The target is a DUF4365 domain-containing protein from Bacteria, and the binder is a 64-residue minibinder.

Target sequence: MERPSKKLDRAYSGEYDFFLDGKIKIEVKASRAVDFDSTEPLYVKALSSDSTKDFDMNFQQVKPDCCDVFIWLGVWRDKIRYWVLASKEVAGNKYYSAGQHRGNTGEGQLHVKRDNMREFENYEARSNDLLRAIREAYERQHS

Starting binder: VVLKERGRGEDFDFVFFLNDDGSTTLAEREDDGEVWKLEQDPLDLEPPKVERITEAEFEALARQ

Every structure and every binding outcome below is a model's prediction, and experiments might show something different.

## V to Y at position 50

Binder residue V50 sits on the last strand and has no steady contact with the target. The starting design serves as the first running best. The swap puts a larger, polar aromatic ring here.

Binder with V to Y at position 50: predicted to be a comparable hit to the running best. The side chain of Y50 hydrogen-bonds to the backbone of target W76 and R77, while binder D11 stops packing on target L42. The gain and the loss may roughly cancel. The running best keeps V50.

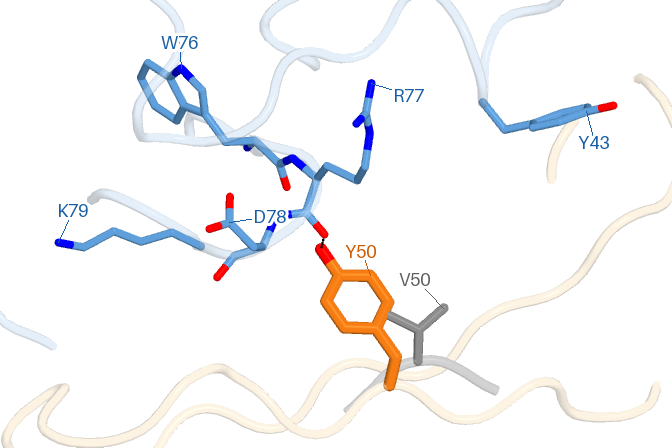
V to Y at position 50, with the old side chain in gray, the new one in orange and the target's Y43, W76, R77, D78 and K79 in blue. Each close-up shows one of several predicted models, with close polar atoms joined by dashes; the description keeps to bonds found in a majority of the models.

## E to D at position 30, E to Y at position 39

Binder E30, on the third strand, forms a salt bridge with target R32. E39, on the fourth, touches nothing steadily. Here E30 becomes D, one carbon shorter, and E39 becomes Y.

The double mutant is expected to bind the target about as well. D30 keeps the salt bridge with R32, and Y39 finds no steady partner. Conserving the charge at position 30 probably helps to hold the level. Elsewhere, binder Q40 loses its contacts with target I80, and D44 its salt bridge with K79; the contacts don't show why this costs so little. Neither swap is kept.

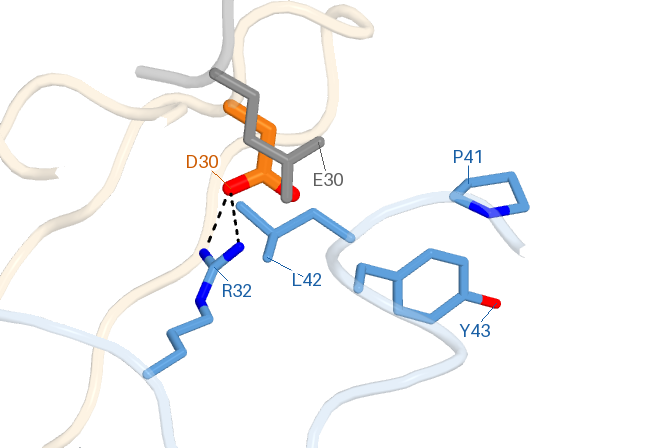
E to D at position 30, drawn with R32, P41, L42 and Y43 of the target.

## D to N at position 44

Binder D44 lies in a loop and forms a salt bridge with target K79. The swap to N keeps the size nearly constant but removes the negative charge.

D to N at position 44 on the binder: predicted binding is up vs. the running best. N44 turns to other partners, packing on target R126 and hydrogen-bonding to both the side chain and the backbone of S127. The backbone hydrogen bond from binder G22 to S127 is lost. A neutral, polar amide plausibly suits S127 better than a charged acid does. N44 is carried forward.

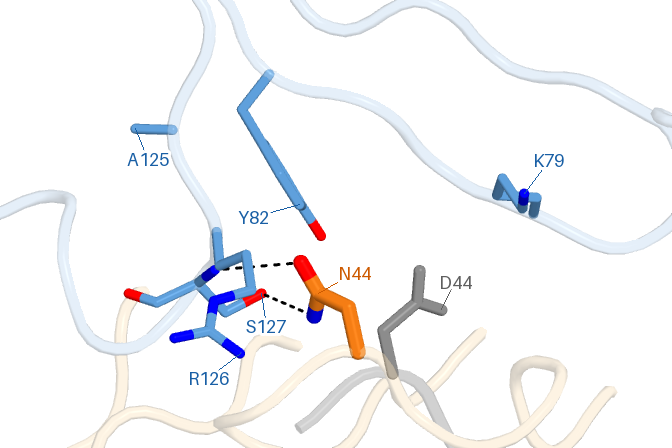
D to N at position 44, drawn with K79, Y82, A125, R126 and S127 of the target.

## L to D at position 18, N to Y at position 44

Binder L18, on the second strand, packs on target L130. N44 holds its contacts with R126 and S127. This mutant puts an acid at 18 and a bulky aromatic at 44.

With both swaps, the interface with the target is predicted to be far less stable. D18 and Y44 both end up without steady contacts, the binder settles in a shifted pose, and P42 loses a backbone-to-backbone hydrogen bond with target N128. V50 now packs on target Y43. A charged D is a poor match for greasy L130, though the two swaps can't be separated. The running best keeps L18 and N44.

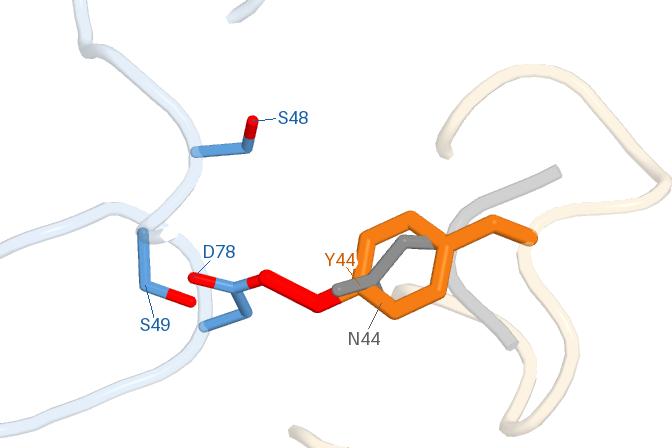
N to Y at position 44, with the old binder laid onto the new pose and S48, S49 and D78 of the target drawn.

## R to E at position 8

Binder R8, on the first strand, has no steady contact with the target. The swap reverses its charge.

It is the R to E variant at position 8 whose binding to the target is modelled here, and that binding is weaker than that of the running best. E8 makes only a slight contact with target Q61, and no other contact changes. The contacts therefore don't explain the drop. R8 stays.

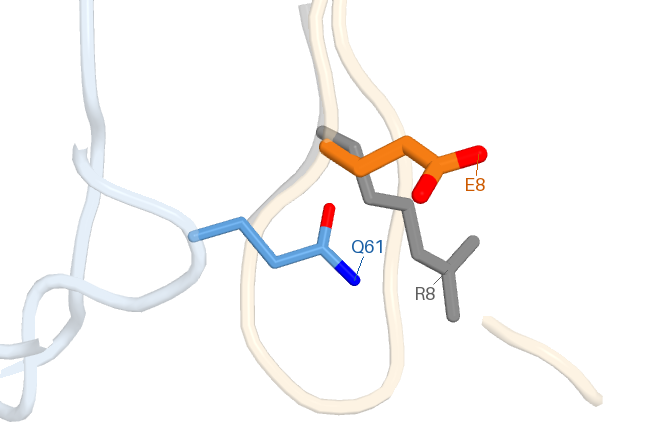
R to E at position 8, drawn with Q61 of the target.

## F to L at position 14, L to K at position 43

Binder F14, in the middle of the second strand, packs on target V28, K29 and A30. L43, in a loop, lightly touches R126 and N128. The mutant trims F14 to L and makes position 43 a positively charged K.

This double variant is predicted to be a far weaker binder than the running best. L14 reaches only A30, K43 touches the same two residues as lightly as before, and the pose shifts. New polar contacts appear, including salt bridges from binder E30 and E34 to target K45, but they don't rescue the prediction. The smaller side chain at 14 probably covers less of the target strand, although K43 may share the blame. Both swaps are dropped.

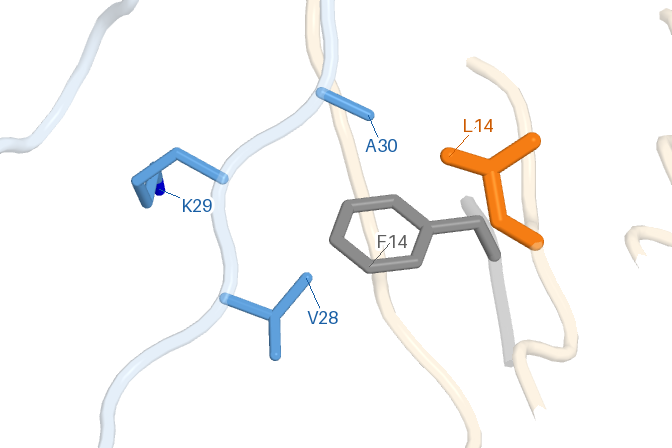
F to L at position 14, drawn with V28, K29 and A30 of the target.

## E to S at position 30

In the running best, binder E30 both packs on target R32 and forms a salt bridge with it. S is smaller and uncharged.

Binder with E to S at position 30: a comparable hit to the running best, by prediction. S30 hydrogen-bonds to R32 in place of the salt bridge. Binder F12 adds packing on target S31, and T24 on S127. A polar contact with R32 may be enough here, with no full charge pair needed. E30 stays in the running best.

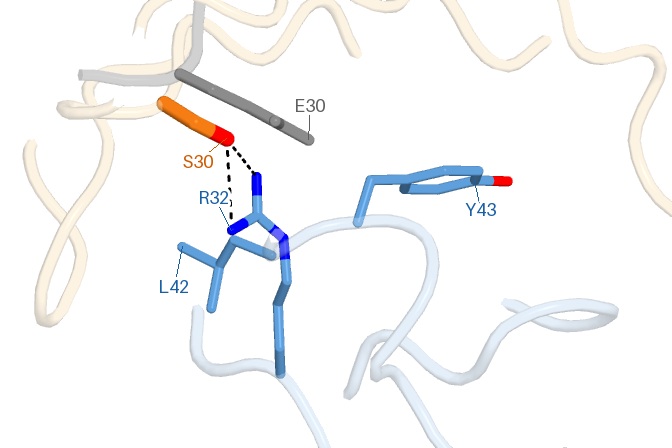
E to S at position 30, drawn with R32, L42 and Y43 of the target.

## E to K at position 28, D to V at position 32

Binder E28, on the third strand, also forms a salt bridge with target R32. D32, in a loop, lightly touches Y43. The mutant reverses the charge at 28 and places a small greasy residue at 32.

The double variant is modelled as binding the target about as well. K28 now sits near R32 with the same charge, while V32 packs on Y43. Binder D11 picks up a salt bridge with R32, and G22 and T24 gain hydrogen bonds to N128 and S127. E30 no longer packs on R32. The new contacts may offset the repulsion between K28 and R32. Neither swap is kept.

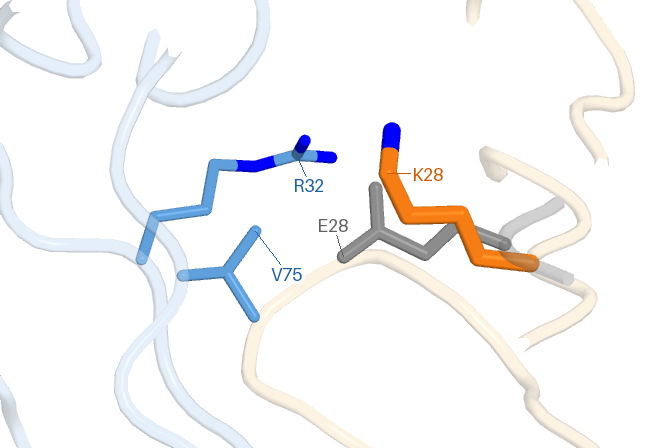
E to K at position 28, drawn with R32 and V75 of the target.

## G to E at position 9, N to L at position 44

Binder G9, in a loop, lightly touches target A30 and Q60. N44 again starts with its contacts to R126 and S127. The mutant adds a long acid at 9 and a greasy side chain at 44.

The pair of swaps on the binder: predicted binding is far down vs. the running best. E9 does find partners, with a salt bridge to target K29 and a hydrogen bond to the backbone of A30. L44 finds none, the pose shifts, and P42 loses its hydrogen bond with N128. L can't replace the hydrogen bonds that N44 makes to S127, which may be part of the cost. G9 and N44 stay.

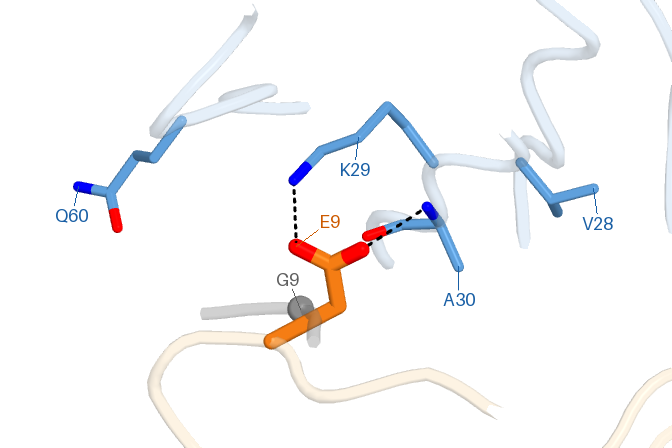
G to E at position 9, drawn with V28, K29, A30 and Q60 of the target.

## E to F at position 5, L to F at position 26

Binder E5, on the first strand, packs on target V28. L26, on the third, packs on L73 and I80. Both become F, a larger aromatic.

With both swaps, the interface with the target is expected to be far less stable. The new rings touch more than the old side chains: F5 packs on F18, I26 and V28, and F26 on L73, V75 and I80. Yet the pose shifts, and binder L3, F14 and E30 each lose a packing contact. Two extra rings may be too bulky for the existing fit, but which one matters more is unknown. The running best keeps E5 and L26.

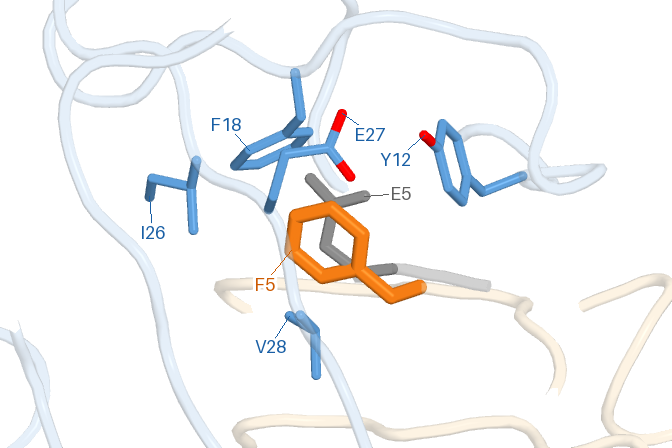
E to F at position 5, drawn with Y12, F18, I26, E27 and V28 of the target.

## E to H at position 30, N to F at position 44

Binder E30 pairs with target R32, and N44 with R126 and S127. The mutant carries H at 30 and F at 44.

It is this double variant whose binding to the target is predicted here, and that binding is weaker than that of the running best. H30 only grazes R32. F44 still packs on R126 but makes no hydrogen bond to S127, and binder L3 no longer packs on I26. The lost polar contacts at 44 are a likely factor, since F has no polar group in its side chain. Neither swap is carried forward.

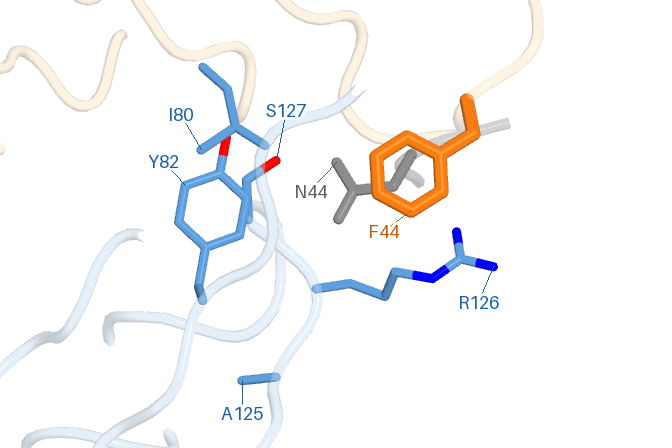
N to F at position 44, drawn with I80, Y82, A125, R126 and S127 of the target.

## F to M at position 16

Binder F16, on the second strand, packs on target V28, L73 and Y82. M is also greasy, but flexible and not aromatic.

The F to M variant at position 16 is predicted to be a weaker binder than the running best. M16 packs on L73 alone, and a new hydrogen bond from binder T24 to target S127 doesn't make up for it. The loss of the aromatic ring probably leaves V28 and Y82 less well covered. F16 stays.

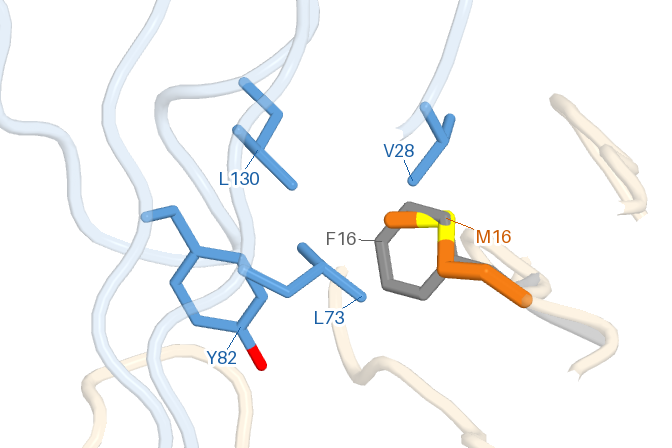
F to M at position 16, drawn with V28, L73, Y82 and L130 of the target.

## P to E at position 48

Binder P48, in a loop, packs on target D78 and K79. The swap introduces a negative charge.

Binder with P to E at position 48: a weaker hit than the running best, by prediction. E48 still packs on both residues and adds a backbone-to-backbone hydrogen bond with D78. Other contacts rearrange: N44 no longer packs on R126, nor L3 on I26. Placing an acid beside the acidic D78 may be unfavorable, even with K79 nearby. P48 stays.

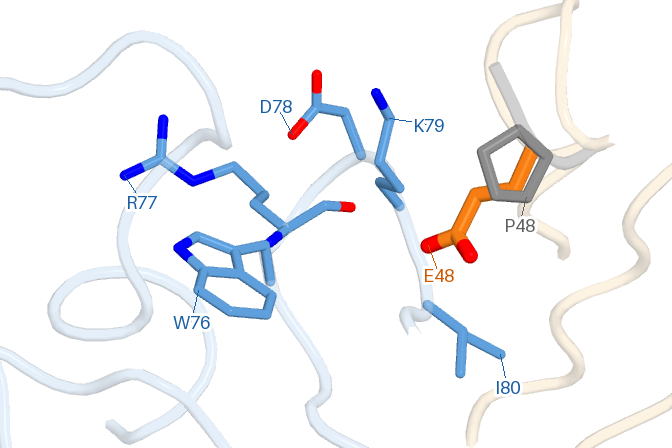
P to E at position 48, drawn with W76, R77, D78, K79 and I80 of the target.

## E to S at position 10, N to D at position 44

Binder E10, in a loop, lightly touches target A30, N58 and Q60. The mutant shortens it to S and returns position 44 to the D of the starting design.

This double variant is predicted to bind the target worse. S10 makes similarly light contacts, now also with S31. D44 merely grazes K79, and its contacts with R126 and S127 are gone. This agrees with the earlier preference for N over D at 44, though the change at 10 may contribute. E10 and N44 remain.

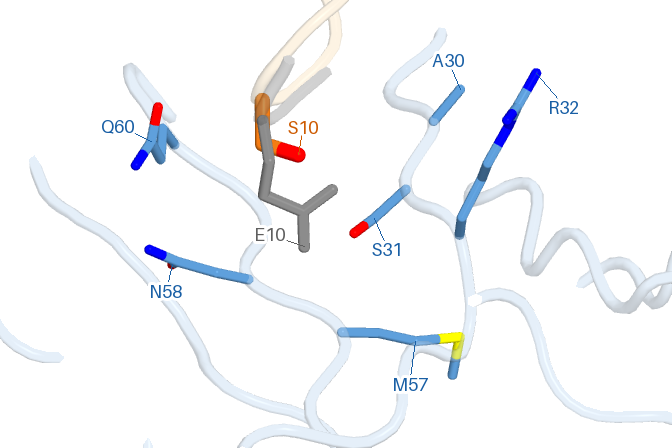
E to S at position 10, drawn with A30, S31, R32, M57, N58 and Q60 of the target.

## F to M at position 16, E to W at position 30

The F16 swap returns, now joined by W in place of binder E30, the partner of target R32.

The two swaps together on the binder: predicted binding is far down vs. the running best. M16 again packs only on L73. W30 packs on R32, L42 and Y43, while N44 loses its hydrogen bond to the side chain of S127. M16 alone is already predicted to weaken binding, and W30's broad packing doesn't visibly compensate. F16 and E30 stay.

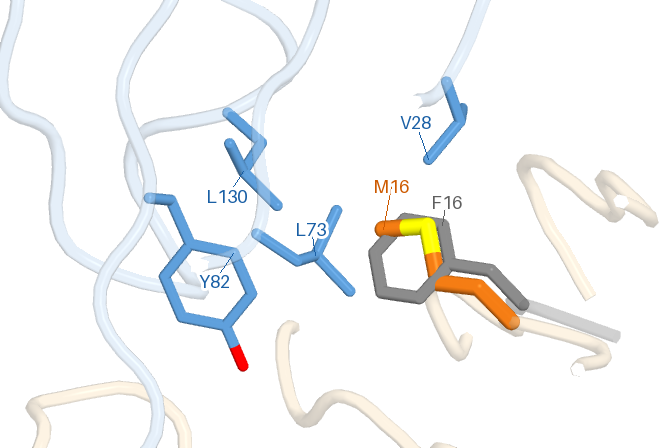
F to M at position 16, shown from the mutant that also carries W30, with V28, L73, Y82 and L130 of the target.

## E to M at position 28, P to L at position 48

Binder E28 forms a salt bridge with target R32, and P48 packs on D78 and K79. Both become flexible, greasy residues.

With both swaps, the interface with the target is plausibly more stable, according to the model. M28 packs on R32 without a charge pair. L48 packs on D78, K79 and also I80, and its backbone hydrogen-bonds to that of D78. Added greasy contact is a plausible reason, but the swaps arrive together and neither can claim the gain. M28 and L48 are both carried forward, alongside N44.

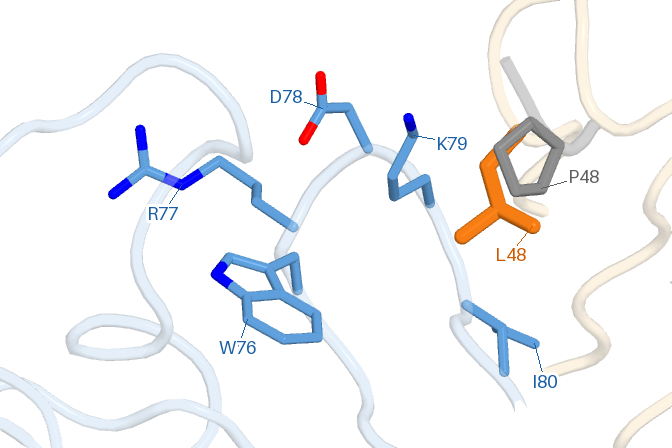
P to L at position 48, drawn with W76, R77, D78, K79 and I80 of the target.

## E to K at position 30, L to I at position 38

Binder E30 still holds its salt bridge with target R32, and L38, on the fourth strand, packs on I80. The mutant reverses the charge at 30 and reshapes the greasy side chain at 38.

It is this double variant whose binding is modelled, and that binding is on par with that of the running best. K30 sits near the like-charged R32, and I38 still packs on I80. Binder D11 gains a salt bridge with R32, while M28 and L48 lose packing. The D11 contact may offset the repulsion at 30. Neither swap is kept.

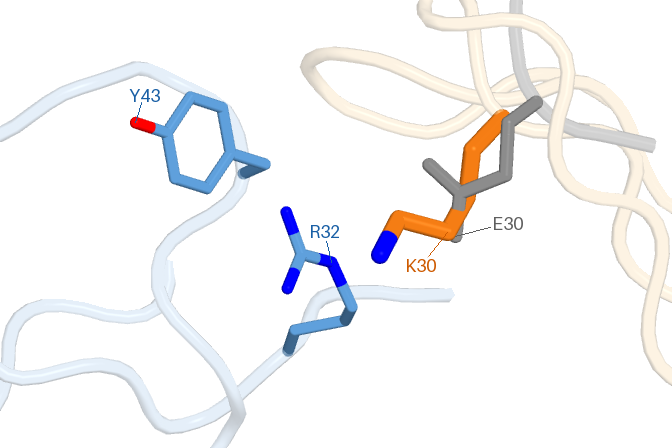
E to K at position 30, drawn with R32 and Y43 of the target.

## L to V at position 48

Binder L48 packs on target D78, K79 and I80, with its backbone bonded to that of D78. V is shorter but still greasy.

The L to V variant at position 48 is predicted to be no different from the running best in binding. V48 keeps everything except the packing on I80, and binder T24 gains a hydrogen bond to S127. The reach to I80 is probably not essential. L48 stays.

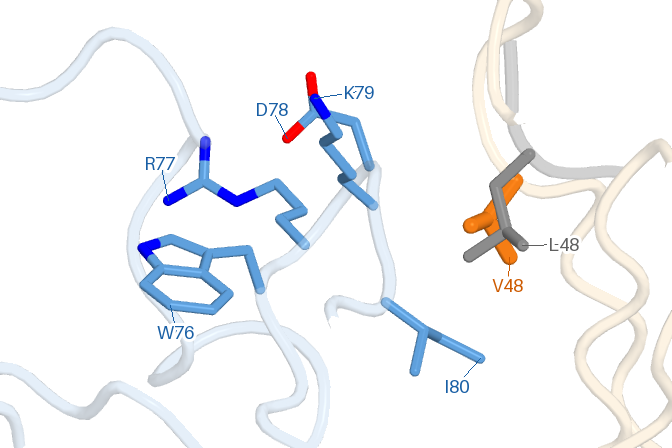
L to V at position 48, drawn with W76, R77, D78, K79 and I80 of the target.

## R to K at position 6, F to L at position 14

Binder R6, on the first strand, has no steady contact, and F14 packs on target V28, K29 and A30. The mutant keeps the positive charge at 6 and again trims F14 to L.

This double variant is predicted to bind the target far worse. K6 lightly touches N58 and Q60, L14 only grazes A30 and L73, and the pose shifts. Binder L3 and E5 lose their packing on F18, I26 and V28. The smaller side chain at 14 is again a likely factor, though K6 can't be excluded. Both swaps are dropped.

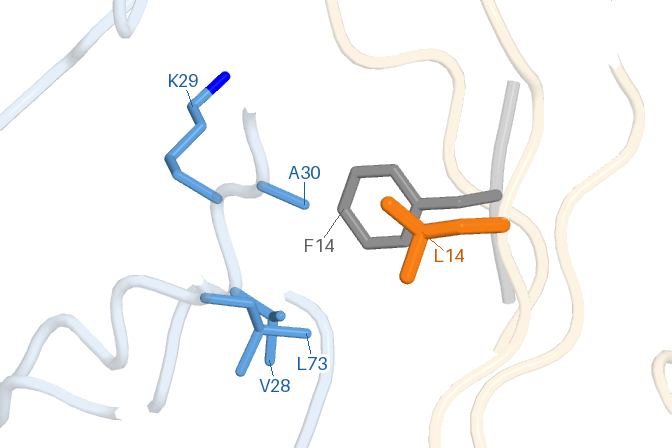
F to L at position 14, drawn with V28, K29, A30 and L73 of the target.

## The overall best

The best design is the starting binder with N44, M28 and L48, and it is predicted to bind far better than the start.

Final binder: VVLKERGRGEDFDFVFFLNDDGSTTLAMREDDGEVWKLEQDPLNLEPLKVERITEAEFEALARQ

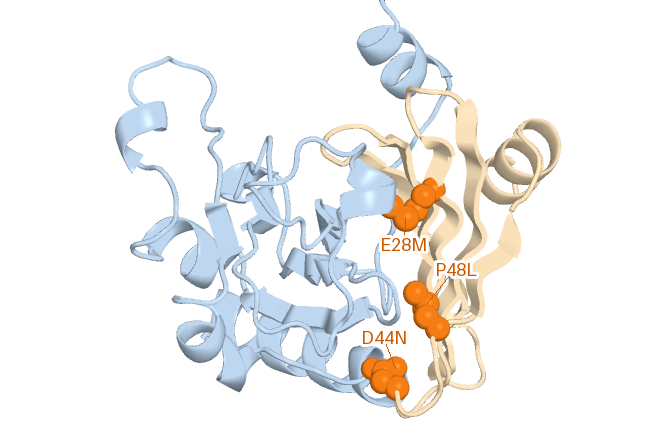
The whole final complex, with the target in pale blue, the binder in pale orange and the side chains that differ from the start as orange spheres.

## What this target wants from a binder

The predictions favor a greasy, well-fitted center. Binder F14 and F16 cover target V28, K29, A30, L73 and Y82. F16 is best left aromatic, since M alone is predicted to weaken binding. F14 likely needs its size too, though both trials of L there include a second swap. Around them, L3, L18, L26 and L38 pack on the target's greasy residues. An acid at 18 or larger rings at 5 and 26 look risky, but those swaps were tested only in pairs.

At position 44, a small, neutral, polar N is favored for reaching S127 and R126. It beats D when tested alone, and every mutant that replaces it with Y, L, F or D is predicted to do worse, always with a second swap present.

At position 48, near D78 and K79, the predictions favor a greasy side chain over an acid: L and V come out level, while E falls below P. M28 suits R32 in the best design, but its share of the gain is unresolved.

Position 30 is forgiving. S alone matches E, and D and K do so in paired mutants, so a salt bridge with R32 seems optional. Position 8 is a caution: reversing its charge is predicted to hurt even though R8 has no steady contact, so a residue that seems idle isn't always free to change.